Mutations in a nanobody against Hcp

The target is the type VI secretion system secreted protein Hcp, from Paracoccaceae.

Target sequence: MAGTDIFLKVGSGINGESTDDQFKEHLNIDSYSWGVTQQGTFSAGSGAGAGAGRSVVQDMHFTKLICKASPDLMIACATGKHIPDATLFVRKATGDKAMVYFQFVMKDVLVSSYQTGSGGGQGALINEQFSFNFRELTLTYWQQTAQGGQGAKTEKKYDLATNKGS

Starting nanobody, numbered sequentially along the chain: QVQLVESGGGLVQAGGSLRLSCAASGFTFSTANFHWYRQAPGKEREWVAAILGIRGRIHYADSVKGRFTISRDNAKNTVYLQMNSLKPEDTAVYYCNVGFFDGSGKFQPYWGQGTQVTVSS

Every structure and every effect on binding described here is computed, not measured.

1. The first variant makes Arg55→Leu in CDR2 of the starting nanobody, the initial template. The arginine forms a salt bridge with target Asp5, lies against Phe7, and hydrogen-bonds to Asn28 and the backbones of Ile6 and Asp30. Predicted affinity for the target worsens, and the template stays. Leucine touches target Thr4, Asp5 and Ile6 but keeps none of these bonds, and binder Ile54 loses its backbone bond to target Asp30. Hydrophobic contact appears a poor substitute for this polar network.

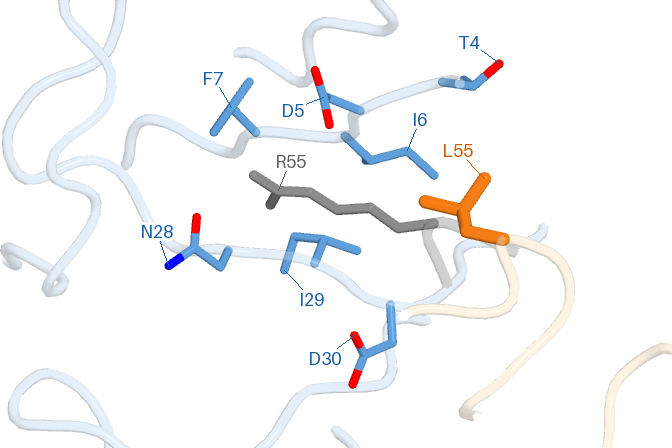
Arg55→Leu, with the old side chain gray, the new one orange, and target residues including Asp5, Ile6 and Asp30 blue. The close-ups each come from a single predicted structure, whose polar contacts are dashed; the text goes by what most predictions agree on, which may be fewer bonds.

2. Ile51→Ser changes a CDR2 residue that has no lasting contact with the target. The variant's computed affinity is lower than the template's. Serine makes no lasting contact either, but binder Arg55 shifts toward target Ile6, losing its contact with Phe7 and its bonds to Asn28 and Asp30. The isoleucine may help hold the loop in shape.

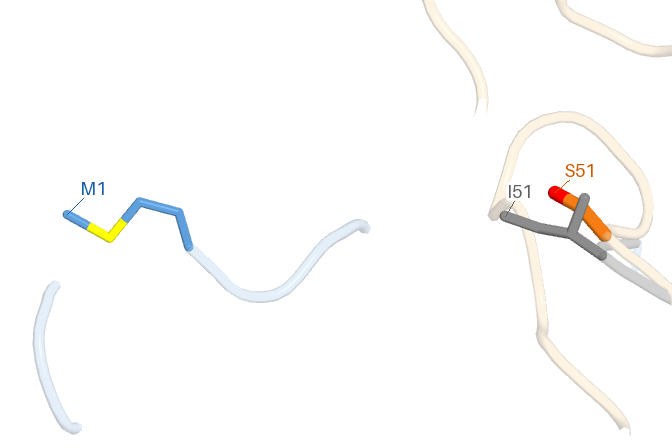
Ile51→Ser, shown with target Met1.

3. Phe107→Asn removes a CDR3 ring that rests on target Gly117, Ser118 and Asn127. Under this mutation, the interface is expected to weaken. Asparagine only grazes target residues 115 to 117, and binder Arg55 loses contacts, although binder His35 and Tyr37 gain hydrogen bonds. Glycine leaves the target's backbone exposed, and a broad ring probably covers it better than a small amide.

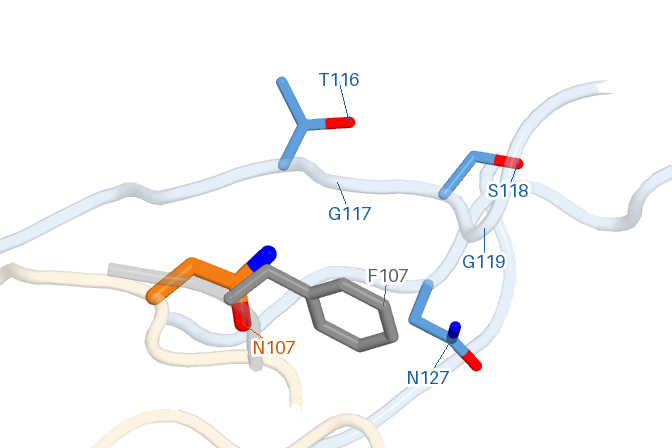
Phe107→Asn beside target Gly117, Ser118 and Asn127.

4. Gly53→Asn + Ile54→Asp alters neighbours in CDR2. The glycine brushes target Asp30, while the isoleucine bonds to that residue's backbone and leans on Ser31. For this pair, modelled binding is lower. Binder Asn53 now bonds to the target's Asp30 backbone, but Asp54 loses steady contact and binder Asn33 loses its bond to target Asn127. A new carboxylate near target Asp30 may be repelled, though the two mutations cannot be judged separately.

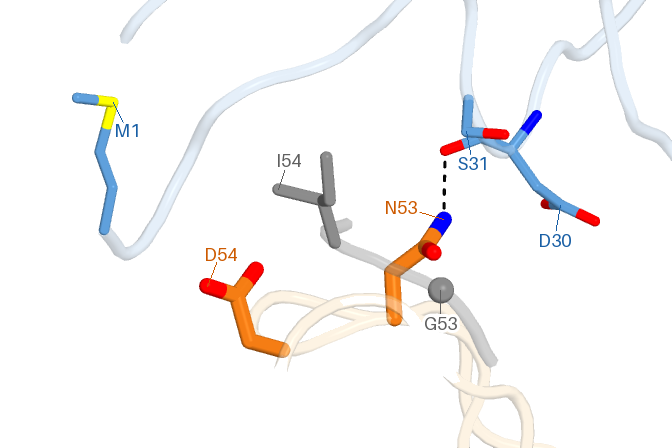
Gly53→Asn + Ile54→Asp near target Asp30 and Ser31, with the old binder superimposed on the new pose.

5. Leu52→Ile moves the branch point of a CDR2 side chain lying against target Asp30 and Leu65. In this variant, the binder's predicted hold is weaker. Isoleucine meets the same residues, but binder Ile54 loses its backbone bond to target Asp30, and binder Arg55 lets go of target Phe7 and Asn28. Branching closer to the backbone may disturb the loop.

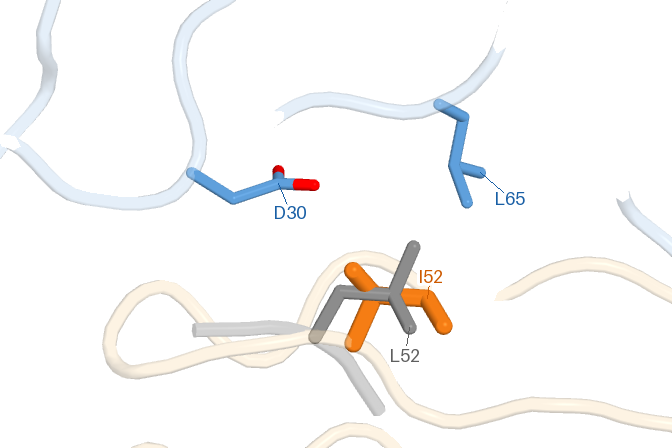
Leu52→Ile with target Asp30 and Leu65.

6. Arg57→Leu replaces a CDR2 residue that touches target Asn28 and forms a salt bridge with Asp30. Carrying this mutation, the binder is predicted to be severely impaired relative to the template. No reliable bound structure emerges, so the new contacts are unknown. Loss of positive charge beside the target's aspartate is a plausible cause.

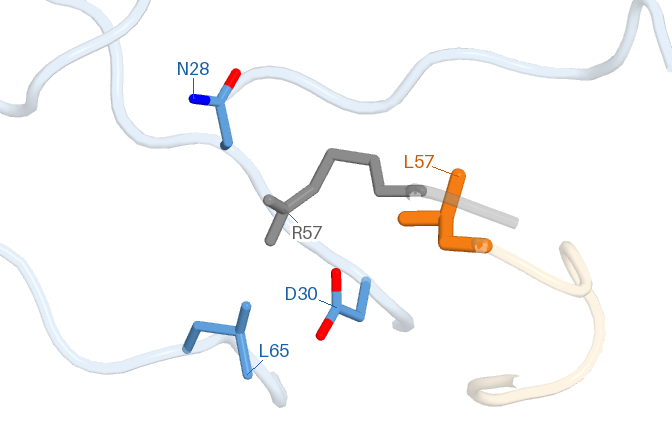
Arg57→Leu with target Asn28, Asp30 and Leu65.

7. Arg57→Lys + Phe107→Tyr changes both the arginine facing target Asn28 and Asp30 and the ring over target Gly117, Ser118 and Asn127. Predicted affinity is roughly maintained, and the template is kept. Lysine only skims target Asp30, while tyrosine preserves the ring's contacts and adds a hydrogen bond to target Asn127. Keeping the charge and the ring may suffice, or a gain at one site may mask a loss at the other.

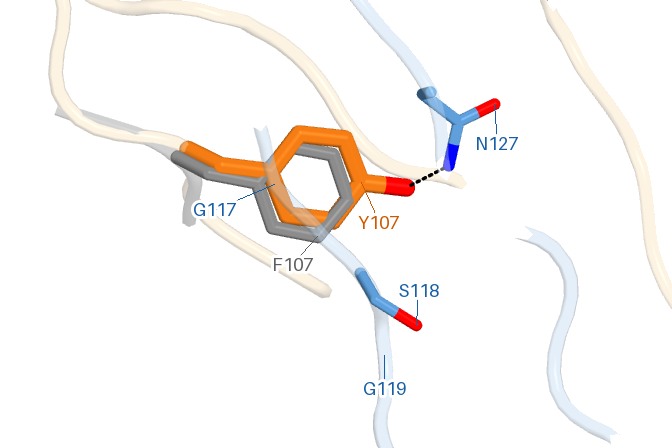
Phe107→Tyr with target Gly117, Ser118, Gly119 and Asn127.

8. His35→Met + Leu52→Lys alters a CDR1 contact with target Leu125 and the CDR2 contact with target Asp30 and Leu65. Computed affinity is far lower than the template's. The binder cannot be placed with confidence, so contacts offer no explanation. A charge beside the target's Leu65 could be costly, but either mutation may be responsible.

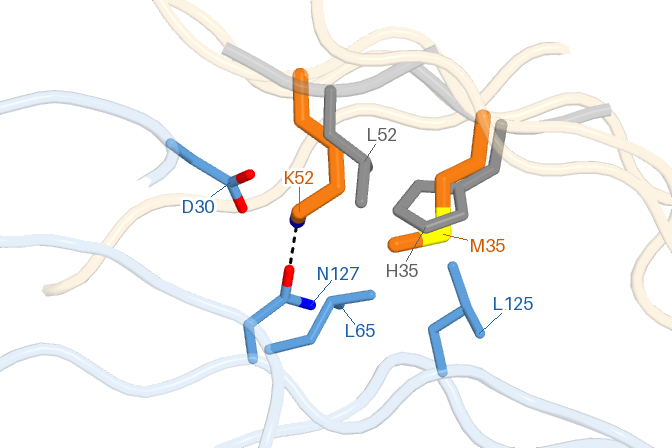
His35→Met + Leu52→Lys with target Asp30, Leu65, Leu125 and Asn127.

9. Gly99→Gln adds a side chain at a CDR3 position that has no stable target contact. Under this mutation, the interface is predicted to strengthen, and the variant becomes the template. Glutamine hydrogen-bonds to target Asn127, which loses its bond to binder Asn33, and binder Tyr37 gains a bond to the backbone of target Gly120. The long, neutral amide probably reaches a partner that glycine cannot.

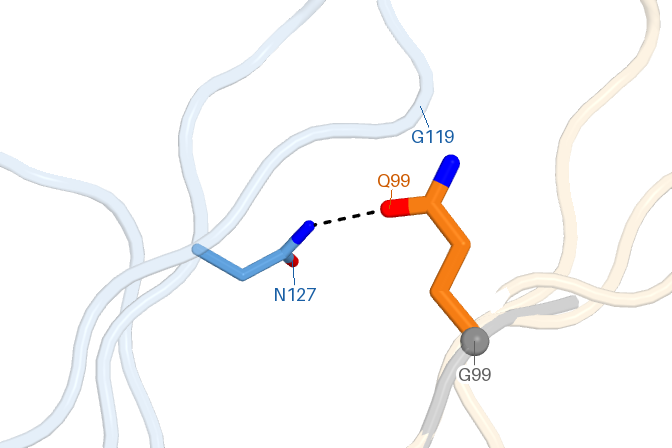
Gly99→Gln with target Gly119 and Asn127.

10. Asn33→Asp + Phe107→Trp is made on the new template, where the CDR1 asparagine lightly touches target Asn127 and the phenylalanine covers Gly117, Ser118 and Asn127. For this pair, computed binding is lower. Aspartate has only marginal contact with target Asp30 and Asn127, and tryptophan keeps Gly117 and Ser118 but leaves Asn127. Charge repulsion and the larger ring could each contribute.

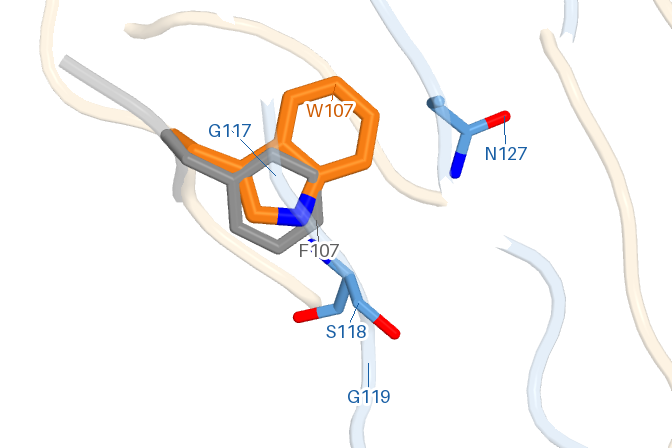
Phe107→Trp, one mutation of the pair, with target Gly117, Ser118 and Asn127.

11. His35→Leu + Arg55→His replaces the histidine against target Leu125 and the arginine bonded to target Asp5, Ile6, Asn28 and Asp30. In this variant, the modelled hold on the target is weaker. Leucine still meets target Leu125, while the new histidine lies against Ile6 and Tyr32 without the arginine's bonds. Binder Ile54 also loses its backbone bonds, although binder Asn33 and Arg57 gain hydrogen bonds. The resemblance to Arg55→Leu suggests that the lost arginine matters, but position 35 may share the cost.

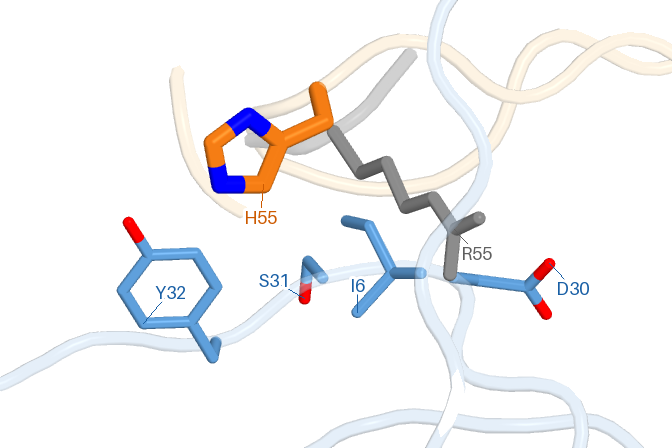
Arg55→His near target Ile6, Asp30 and Tyr32, with the old binder superimposed on the new pose.

12. Phe107→Trp, now alone, enlarges the ring over target Gly117, Ser118 and Asn127. Carrying it, the binder is expected to bind less well than the template. Tryptophan keeps those partners, but binder Phe101 loses contact with target Asn127. The indole may crowd the neighbouring ring, which suggests that aromatic character alone is insufficient.

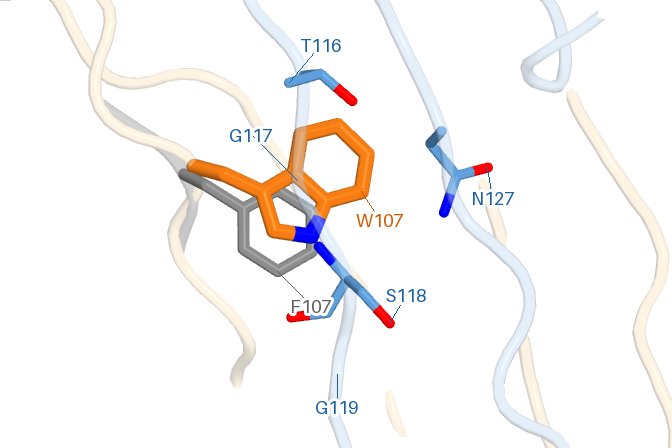
Phe107→Trp with target residues 116 to 119 and Asn127.

13. Asn33→His + Phe107→Trp changes the residue that brushes target Asn127, together with the ring on target Gly117, Ser118 and Asn127. Predicted affinity worsens. Histidine hydrogen-bonds to target Thr63, and tryptophan retains the ring's contacts while adding a bond to the Ser118 backbone. These gains do not explain the result, which does agree with the cost of tryptophan alone.

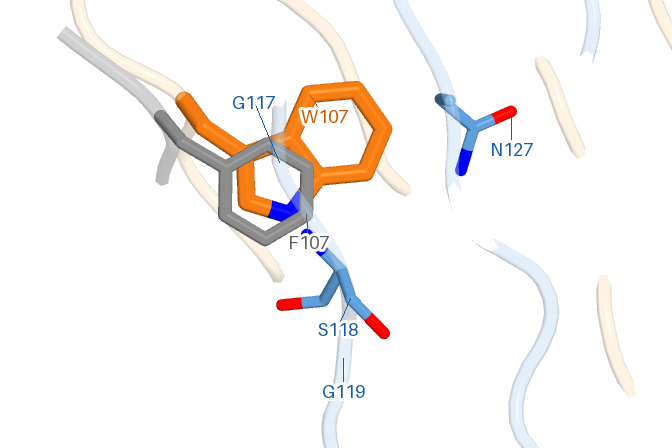
Phe107→Trp in the His33 variant, with target Gly117, Ser118 and Asn127.

14. Phe101→Gln + Phe107→Gln exchanges two CDR3 rings for amides. Binder Phe101 spans target Gln115, Thr116 and residues 127 to 129, while binder Phe107 covers target Gly117, Ser118 and Asn127. The variant's computed affinity falls far below the template's. No dependable bound arrangement is found. Although this target surface is polar, it seems to favor flat rings over flexible polar side chains.

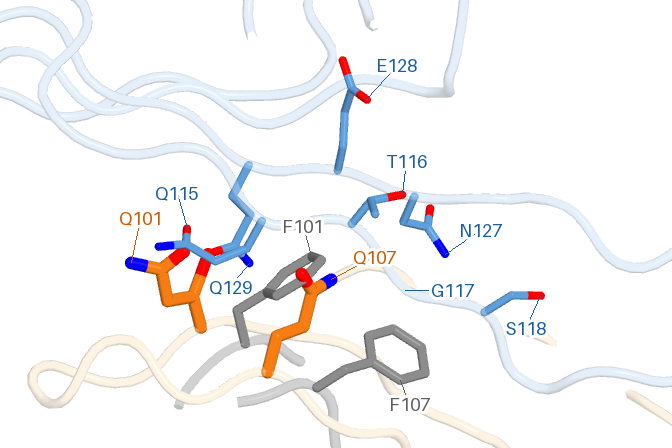
Phe101→Gln + Phe107→Gln with target residues 115 to 118 and 127 to 129.

15. Phe101→Ile + Phe107→Met puts non-aromatic hydrophobic residues in place of the same rings, which together cover target residues 115 to 118 and 127 to 129. For this pair, predicted binding is much lower. Isoleucine keeps only target Gln115 and Gln129, and methionine moves onto much of the surface it vacates. Binder Glu44 also parts from target Gln122. Hydrophobicity alone apparently cannot reproduce the fit of the paired rings.

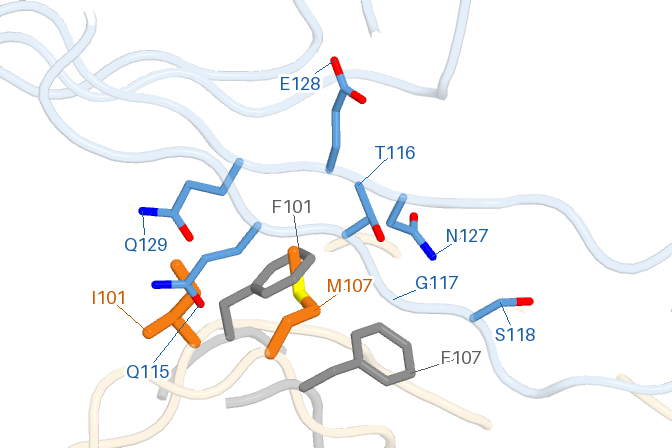
Phe101→Ile + Phe107→Met with target residues 115 to 118 and 127 to 129.

16. Ile58→Thr + Pro109→Asn changes a CDR2 and a CDR3 residue, neither in sustained contact with the target in this template. In this variant, the binder's predicted hold is stronger, and both mutations join Gln99 in the template. Threonine still makes no steady contact, asparagine just reaches target Ser118 and Gly119, and binder Asn33 recovers its bond to target Asn127. The contacts explain little; the loops may settle more favorably, but neither mutation can be credited alone.

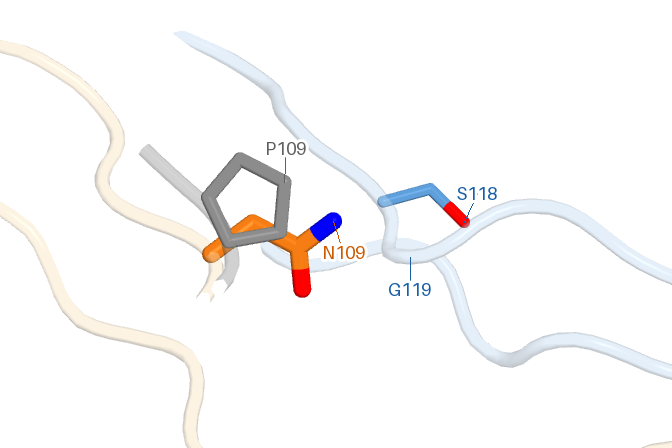
Pro109→Asn with target Ser118 and Gly119.

17. Leu52→Phe + Phe101→Val enlarges the side chain against target Asp30 and Leu65 and shrinks the one across target Gln115, Thr116 and residues 127 to 129. Carrying both, the binder is greatly impaired in computed binding, and the template stands. Its position on the target is too uncertain to assign contacts. Crowding at position 52 and lost coverage at position 101 are both possible causes.

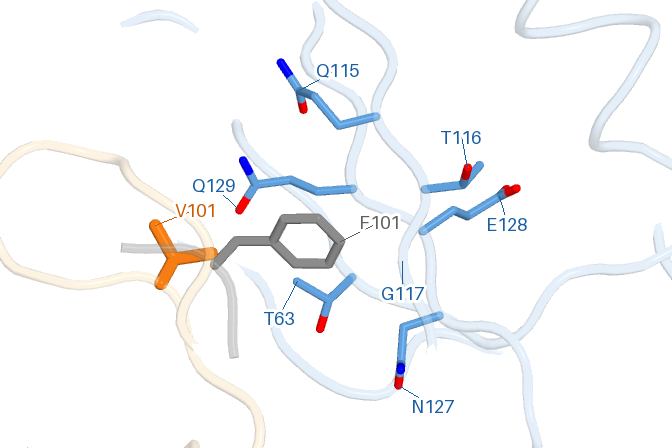
Phe101→Val near target Gln115, Thr116 and residues 127 to 129, with the variant superimposed on the earlier design's pose.

The best design overall is variant 16, carrying Ile58→Thr + Gly99→Gln + Pro109→Asn. It is predicted to bind far better than the starting nanobody, with moderate confidence in the modelled interface.

Final sequence: QVQLVESGGGLVQAGGSLRLSCAASGFTFSTANFHWYRQAPGKEREWVAAILGIRGRTHYADSVKGRFTISRDNAKNTVYLQMNSLKPEDTAVYYCNVQFFDGSGKFQNYWGQGTQVTVSS

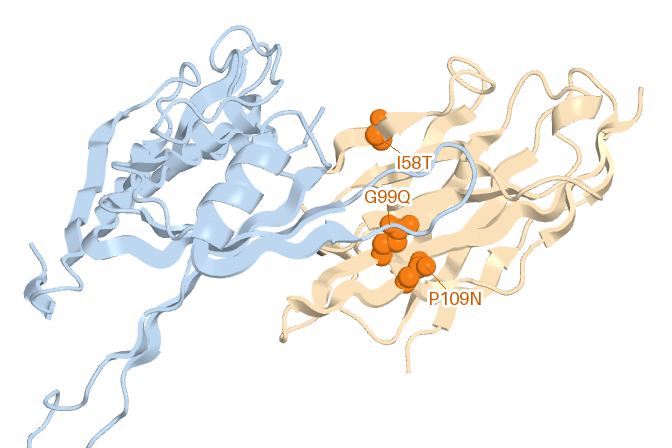
The final complex, with the target pale blue, the binder pale orange, and side chains that differ from the start as orange spheres.

Against this target, the predictions favor phenylalanine at binder positions 101 and 107, covering target residues 115 to 118 and 127 to 129. Tyrosine at 107 appears tolerable, at least alongside Lys57. Target Asn127 suits neutral amide partners, supplied by binder Gln99 and Asn33, and binder Thr58 and Asn109 are favored as a pair.

Near the target's acidic Asp5 and Asp30, the favored binder has arginine at 55, a positive side chain at 57 and leucine at 52, with Ile51 retained and Ile54 bonding through its backbone. The final model keeps binder Arg57 against target Asn28 without its earlier salt bridge, so that particular bond seems dispensable. The binder's framework residues Tyr37, Arg45, Glu46, Trp47 and Trp111 hold the target loop from Gly119 to Leu125, helped by binder His35 and His59, though no variant tests any of these alone.

The predictions disfavor removing either of these CDR2 positive charges, replacing the CDR3 rings with non-aromatic side chains, and enlarging position 107 to tryptophan. Aspartate at binder position 33 or 54 is also suspect, although each appears only alongside another mutation.